A binder at this site had to solve two chemical problems at once: covering exposed hydrophobic side chains on a set of helices, and accommodating the charged and polar groups around them. The target was an Hpt domain-containing protein from Flavobacteriia, and the binder was a nanobody. All structures and outcomes here came from modelling, and none was checked at the bench.

Target: MQSEGTYHNLETLRLTTEGDKDFEAILIQAFCEEAPGMVQGMKEAYESGNLQEMGRHAHSLKPNAQMFGIDSIRESILAVETLGKENRTTPELAGYIDEIVLVLTQVVKELE

Starting nanobody: QVQLQESGGGSVQAGGSLRLSCVASGSVRGIYLADWYRQAPGKQRELVAGITSDGLTRYGDFVKGRFTISRDNAKNTVYLQMDSLKPEDTAVYYCAAWVVDGDGDLAYYWGHGTQVTVSS

The predicted pose of the binder on its target:
């Protein structure tokens, strides 16, 4: 079904690596190895009520999302980071967390 | 605004060592990925070394174990230790980096370069 889209694009990464495919592969592998732990850390901090730690994980995801063109979750990442910094919740917070988890899990599968 | 500033260049005799530094200053949260390039007169720019935020490194083929890239995240600084220098290493050395600013946004910067001159 052509309605399934990719959640990432490698344009920024490829401009950065200037055609060095071995280096590109190293950066992709590093992302795939680290992202699940960052996402799980954010989720666990949220579930335990440690909102500042939750926000720190969201903060750490932001430059990786930019490098790998994961644009659909940019607003959710910013919202989780902001709410964590302010040490507060809203009814929408769980939805932001769920979207980040879903999309980043899918991106890792797309890049493997 | 973010700026990259190289230092540590100069003149040294063949076989000597130099340590280059590249400091990211301004509204900087950290360096995501940094490279050292060099360009000698009449030659194309070439990669010397690169380092990622988690410390993965790469080197140009001509380095052959003589140079070591490293970083100090607390100082937003990237280093190039250059040992066993040869006259062929004479060039302007540039730092280029993807830097995360205080807002968490990622952008690409070049330094102004530092001259390295190796005498025989």
């Amino acid at each position: 079904m052509q309605s399934e889209g990719t959640y990432h694009n490698l344009e920024t990464l490829r401009l950065t690596t200037e055609g060095d495919k071995d280096f590109e592969a190293i950066l992709i592998q590093a992302f795939c190895e680290e992202a699940p732990g960052m996402v799980q850390g954010m989720k666990e901090a949220y579930e335990s009520g440690n909102l500042q730690e939750m926000g720190r994980h969201a903060h750490s995801l932001k430059p990786n999302a930019q490098m790998f063109g994961i644009d659909s979750i940019r607003e959710s990442i910013l919202a989780v980071e902001t709410l964590g910094k302010e040490n507060r919740t809203t009814p929408e917070l769980a939805g932001y967390i769920d979207e980040i988890v879903l999309v980043l899990t899918q991106v890792v599968k797309e890049l493997e | 605004q973010v700026q990259l500033q190289e230092s540590g260049g100069g003149s040294v005799q063949a076989g000597g060592s130099l340590r280059l530094s590249c400091v990211a200053s301004g509204s900087v949260r950290g360096i995501y990925l940094a490279d050292w390039y060099r360009q000698a007169p009449g030659k194309q720019r070439e990669l010397v070394a690169g380092i990622t935020s988690d410390g993965l490194t790469r080197y140009g083929d001509f380095v052959k174990g003589r140079f070591t890239i490293s970083r100090d995240n607390a100082k937003n600084t990237v280093y190039l230790q250059m040992d066993s220098l040869k006259p062929e290493d004479t060039a302007v050395y540039y730092c280029a980096a993807w830097v995360v600013d205080g807002d968490g946004d990622l952008a690409y910067y070049w330094g102004h370069g530092t001259q390295v001159t190796v005498s025989s």

Numbering ran sequentially along each chain, not by an antibody scheme. The binder's Tyr32, Trp98 and Leu106 gathered around the target's Met67, while its Leu33, Thr52 and Arg58 met the target's Phe23. Each mutant was built from the current lead, initially this starting design, and compared with it.

When G102S was introduced, predicted binding held steady. Neither glycine nor serine at this CDR3 position made lasting contact with the target, and the substitution was not kept.

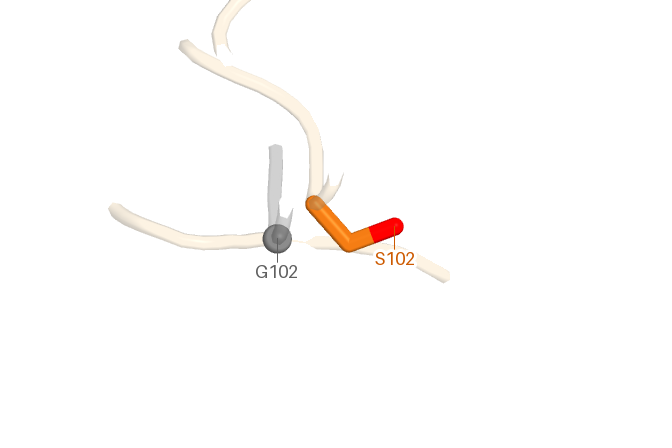
G102S, with no target residue near enough to draw; in the close-ups, old side chains are gray, new ones orange and target residues blue. These views use one predicted model apiece and draw its polar contacts as dashes; the text goes by what most predictions agree on, which may be fewer bonds.

Introducing R29N/D105H/L106S decreased predicted affinity. The binder gave up side chains that had formed salt bridges to the target's Glu81 and Lys62, along with a leucine covering Pro63, Gln66 and Met67. No reliable pose emerged, so the cause stayed open.

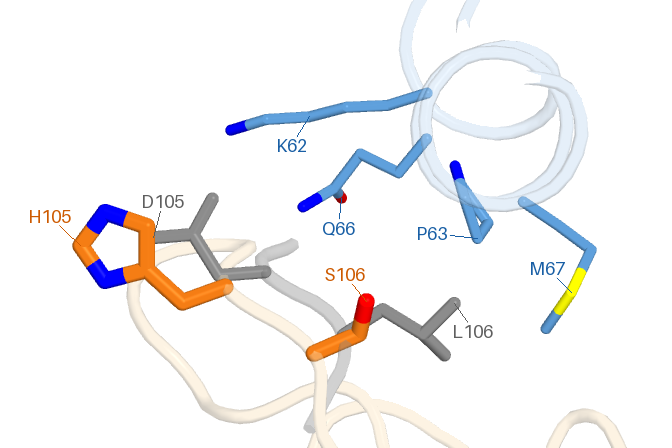
L106S/D105H, overlaid on the earlier pose, beside target Lys62, Pro63, Gln66 and Met67.

The Y32L/T52G/G104D mutant underperformed the current lead in the model. Binder Tyr32 had lain against the target's Pro63 and Met67 and hydrogen-bonded to Asn64, a bond leucine cannot make. Binder Thr52 had touched target Phe23. The mutant's placement was uncertain.

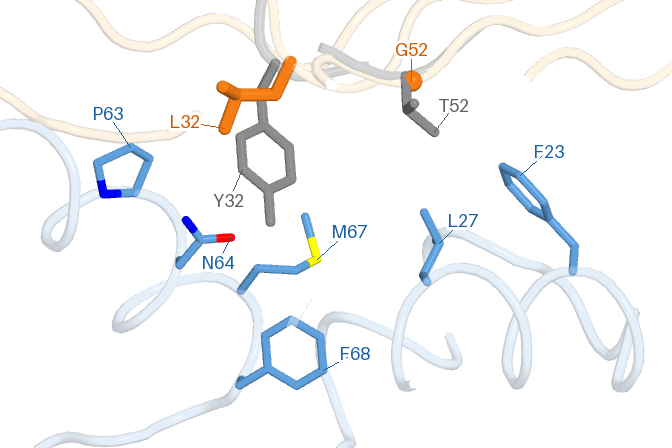
Y32L/T52G, overlaid on the earlier pose, near target Phe23, Pro63, Asn64 and Met67.

The D35L/S53G form was predicted to grip the target far more tightly, and became the current lead. In CDR1, Asp35 had made no stable contact, whereas leucine reached the target's Phe23. Binder Leu47 joined it as Thr52 withdrew, and binder Tyr37 engaged target Glu18 and the Thr16 backbone. A better hydrophobic fit was plausible, but Gly53, though making no contact, could also have contributed.

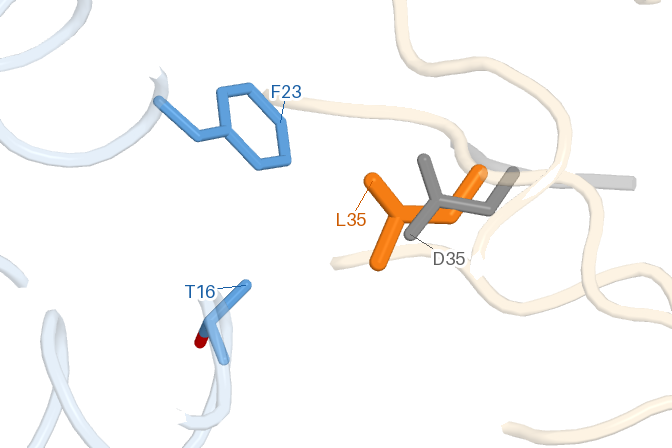
D35L beside target Thr16 and Phe23.

Modelled in complex, L33V/D103V seemed a far weaker binder. The shorter Val33 kept the target's Phe23 but lost Leu27, and binder Leu47 left Phe23. Binder position 103 retained its backbone hydrogen bond to target Lys62, though its charge was gone.

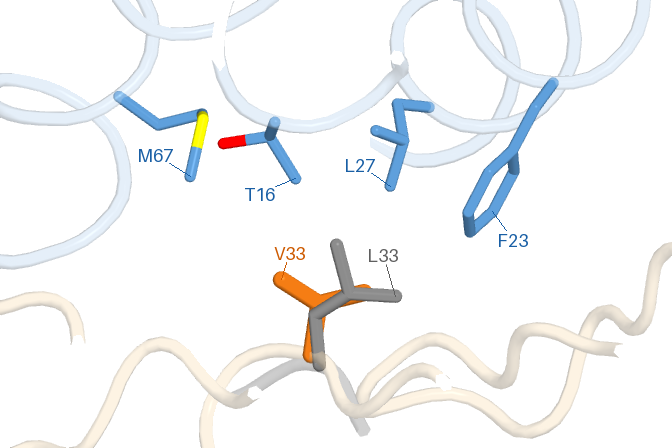
L33V among target Thr16, Phe23, Leu27 and Met67.

With R29Q/V100F/L106Y, predicted binding declined sharply. Binder Gln29 let go of the target's His59, Phe100 moved from target Pro63 to His59, and Tyr106 no longer covered target Met67. Binder Asp103 also lost its bond to Lys62. The aromatic rings may have fitted CDR3 poorly.

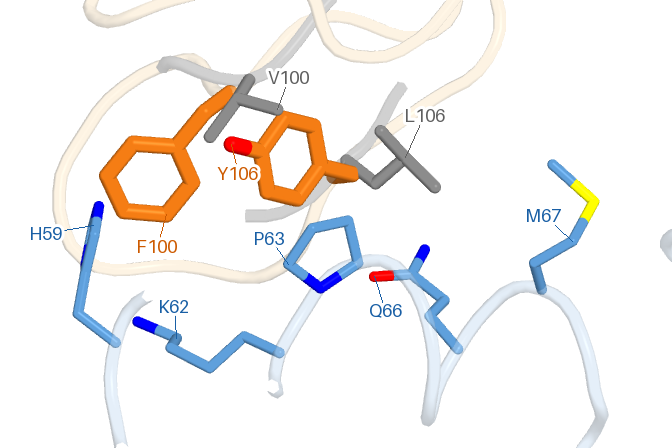
L106Y/V100F near target His59, Pro63, Gln66 and Met67.

Introducing D105N/L106Y greatly decreased computed affinity and left the pose unresolved. Binder Asp105 had by now only grazed the target, so suspicion fell on replacing the well-seated Leu106, though this was not isolated.

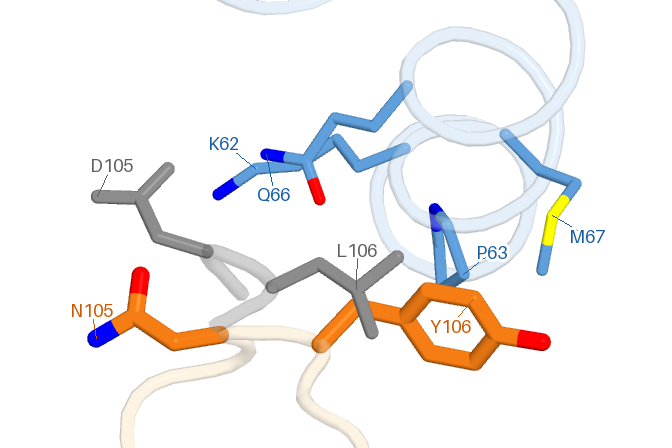
L106Y/D105N beside target Lys62, Pro63, Gln66 and Met67.

The R29F/L35D mutant fell far short of the current lead in the model. Binder Phe29 still leaned on the target's His59 but could not hydrogen-bond to it. With aspartate back at 35, that position's Phe23 contact vanished, as did the contacts of binder Tyr37 and Leu47.

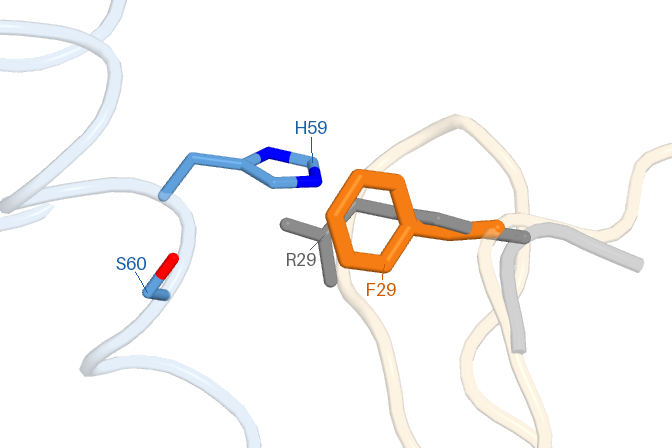
R29F beside target His59 and Ser60.

The D54L/V100Y/D105Q form was expected to hold the target far less tightly. It removed a binder charge close to the target's Glu34, but also put a bulky ring where Val100 had met target Pro63. Without a dependable pose, these effects could not be separated.

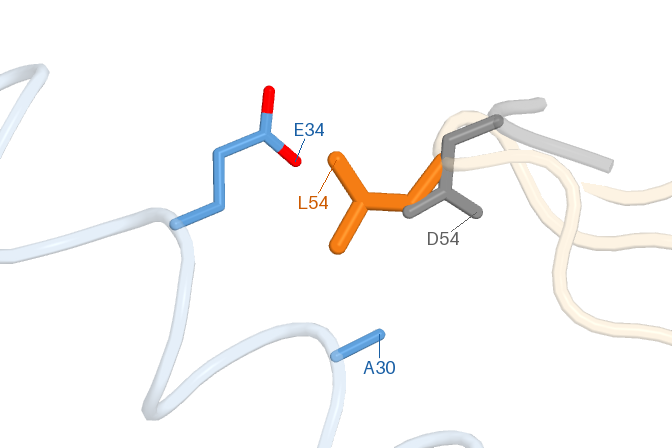
D54L near target Ala30 and Glu34.

Modelled in complex, D54R seemed no different as a binder. In CDR2, a like-charge encounter with the target's Glu34 became a salt bridge. Exposed ion pairs often barely repay the cost of shedding water, which might explain the result. The substitution was set aside.

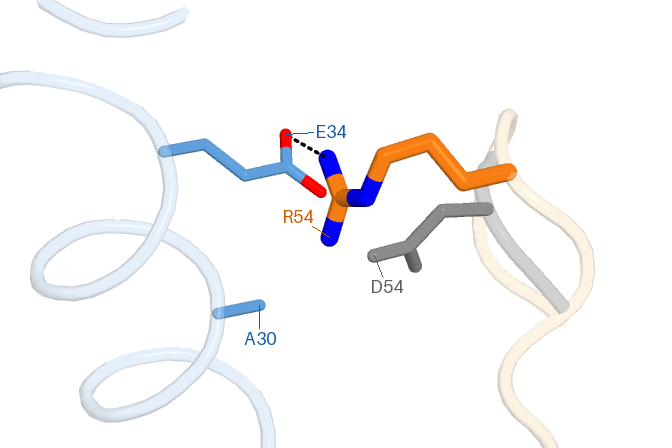
D54R near target Ala30 and Glu34.

When R29N/Y32H/T52L was introduced, predicted binding dropped steeply. Binder Asn29 lost the target's His59, and His32 kept Pro63 but not Asn64 or Met67. Binder Leu52 gained target Leu27, apparently too little compensation, while Leu33 slipped off Phe23.

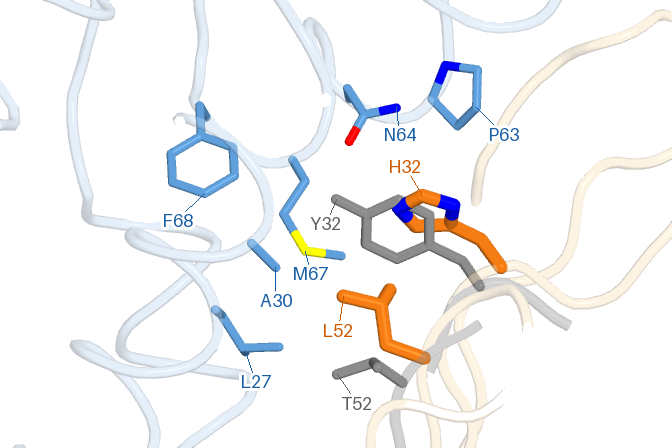
Y32H/T52L near target Leu27, Pro63, Asn64 and Met67.

Introducing R29W/Y32R cut predicted affinity heavily. Both CDR1 residues had hydrogen-bonded to the target, and arginine brought a charge where tyrosine had covered the target's Pro63 and Met67. The model could not place the mutant with confidence.

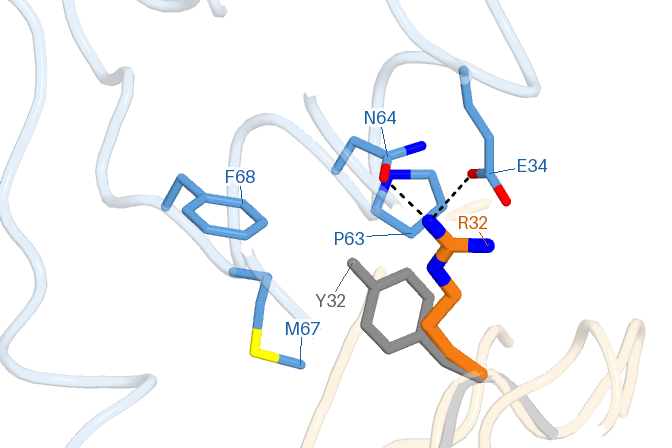
Y32R near target Glu34, Pro63, Asn64 and Met67.

The Y32W/W98A/G104S mutant was computed to underperform the current lead badly, with no trustworthy pose. Binder Trp98 had spanned the target's Thr12, Thr16 and Met67 and hydrogen-bonded to Thr16. Alanine presumably left a gap, though the other substitutions may have hurt too.

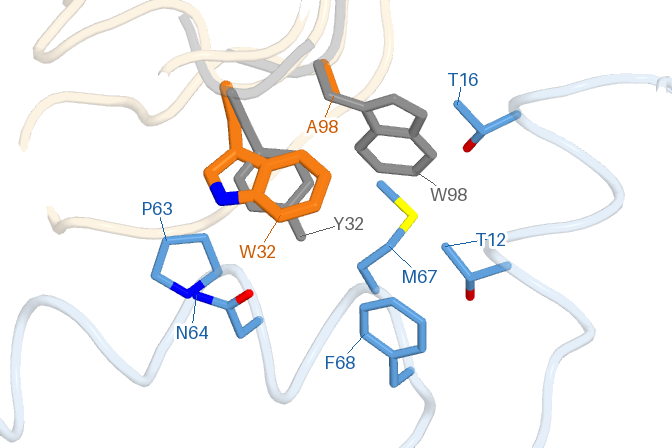
Y32W/W98A near target Thr12, Thr16, Asn64 and Met67.

The R29K/D105E/L106A form had a far looser predicted grip. Binder Glu105 gained a salt bridge to the target's Lys62, but Lys29 only brushed His59. Ala106 kept the backbone bond to target Gln66 while losing Met67, suggesting that leucine's side chain mattered.

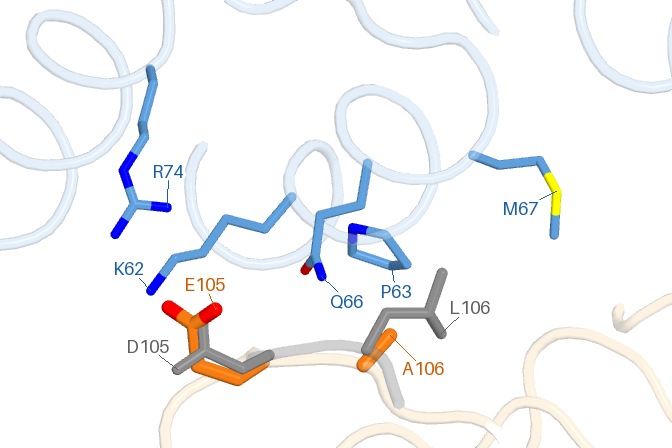
L106A/D105E beside target Lys62, Pro63, Gln66 and Met67.

Modelled with the target, G50E seemed a far weaker binder, and its pose was uncertain. Binder Gly50 had sat at the edge of the target's Phe23, where a longer, charged side chain probably found neither room nor a partner.

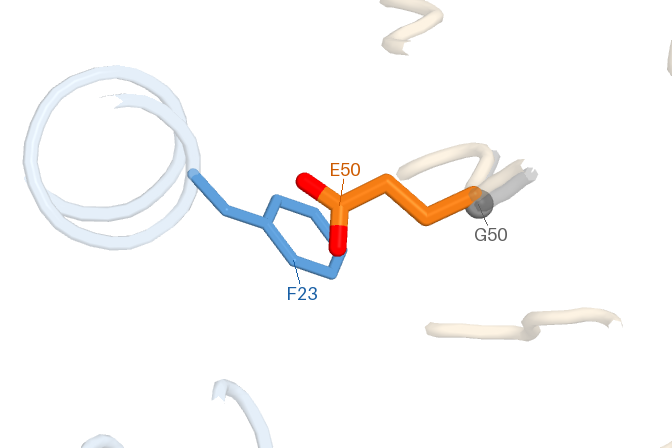
G50E, overlaid on the earlier pose, beside target Phe23.

When R29E was introduced, predicted binding improved, and this mutant became the current lead. Like arginine, the binder's glutamate rested against the target's His59 and hydrogen-bonded to it. The contacts alone did not explain the gain, though a carboxylate might better suit a histidine near the target's Lys62.

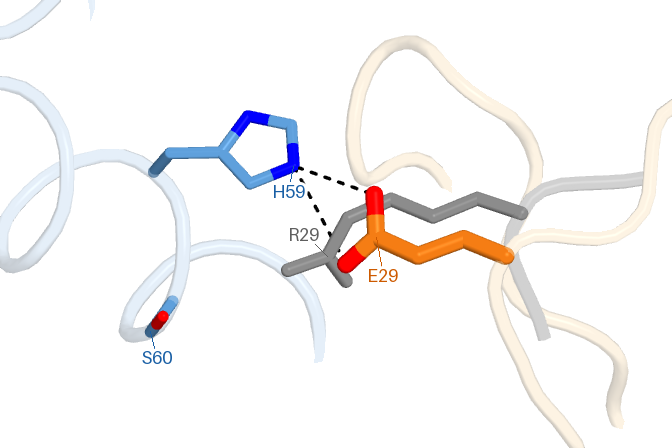
R29E beside target His59 and Ser60.

Introducing G102S into this lead left predicted affinity unchanged. Serine, like glycine, merely skimmed the target's His59. Binder Thr52 and Gly104 picked up contacts without evident benefit, and the substitution was not retained.

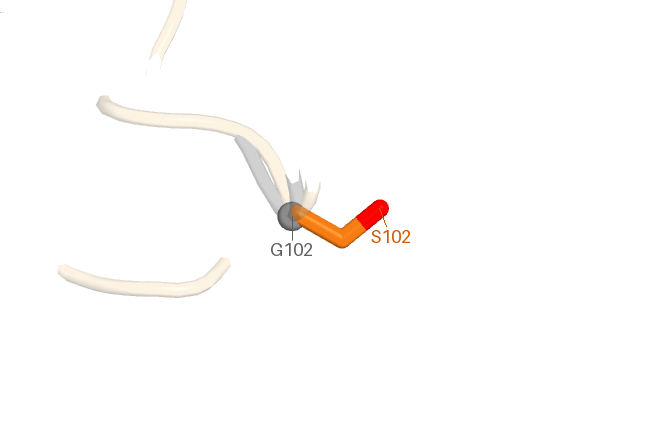
G102S, with no target residue within drawing range.

The L35D/D54R/L56D mutant outperformed the current lead in the model and replaced it. Binder Arg54 turned repulsion near the target's Glu33 into salt bridges with Glu33 and Glu34. Binder Asp56 kept target Ile26 but released Gln29 and Ala30. Binder positions 35 and 47 left Phe23, while Thr52 settled against Phe23 and Leu27. Since D54R alone had been neutral earlier, the gain apparently depended on the combination or the changed background.

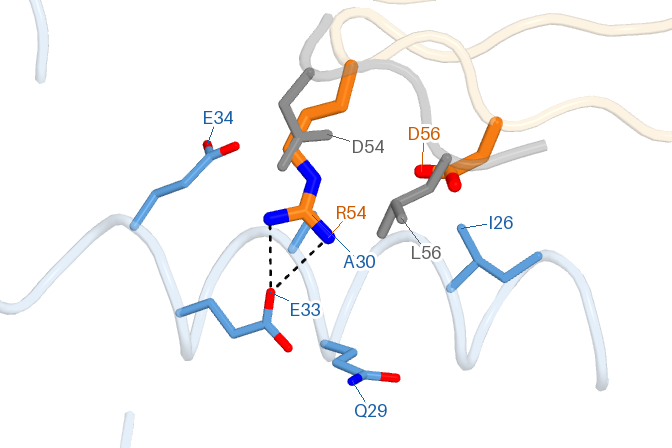
D54R/L56D along target Ile26, Ala30, Glu33 and Glu34.

The I51Q/R54G/D56L form was predicted to grip far less tightly. Binder Gly54 forfeited the salt bridges, Gln51 made no stable contact, and Thr52 lost the target's Leu27. Binder Leu56 simply kept target Ile26. Losing the arginine was a likely contributor, though not an isolated one.

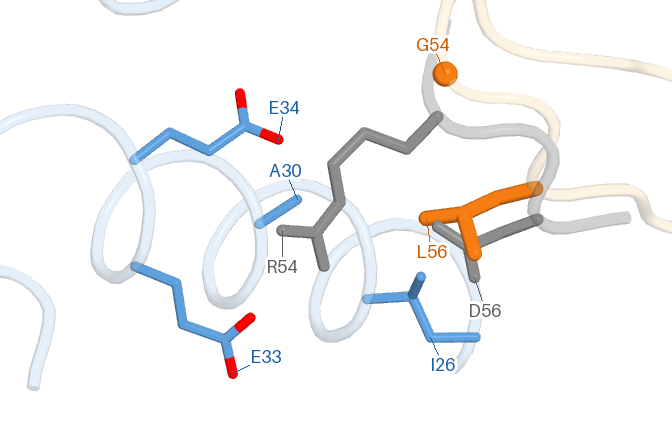
R54G/D56L along target Ile26, Ala30, Glu33 and Glu34.

The best design overall therefore carried R29E/S53G/D54R/L56D, with position 35 back at aspartate. Its modelled interface was confident, and its predicted binding far exceeded that of the start.

Final nanobody: QVQLQESGGGSVQAGGSLRLSCVASGSVEGIYLADWYRQAPGKQRELVAGITGRGDTRYGDFVKGRFTISRDNAKNTVYLQMDSLKPEDTAVYYCAAWVVDGDGDLAYYWGHGTQVTVSS

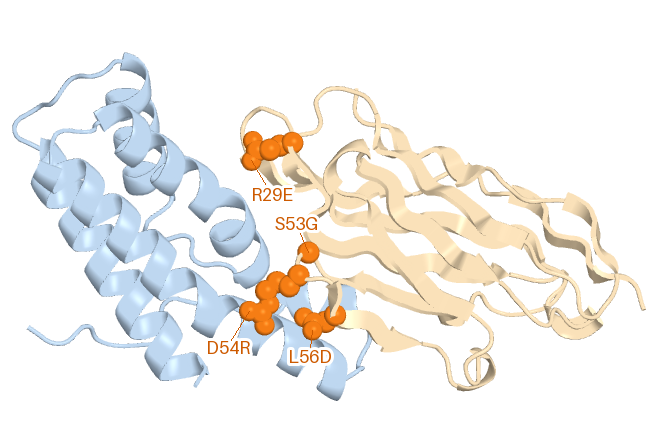
The final complex, with the target pale blue, the binder pale orange and side chains differing from the start as orange spheres.

What the predictions favored was a preserved hydrophobic core with suitable charges at its rim. Around the target's Pro63 and Met67, that meant binder Tyr32 and Trp98, which combined rings with hydrogen bonds, and the aliphatic Val100 and Leu106. Every mutant altering them fared worse, although always with other substitutions present. The target's Phe23 was covered by binder Leu33, Thr52 and Arg58, with Leu35 an alternative in some backgrounds.

At the rim, the models preferred binder Glu29 against target His59 and, in combination, binder Arg54 facing target Glu33 and Glu34. Binder Arg45 and Arg58 paired with target Glu18 and Asp20. The things to avoid were a glutamate at binder position 50, shrinking or enlarging the core side chains, and counting on a new salt bridge to pay for lost packing.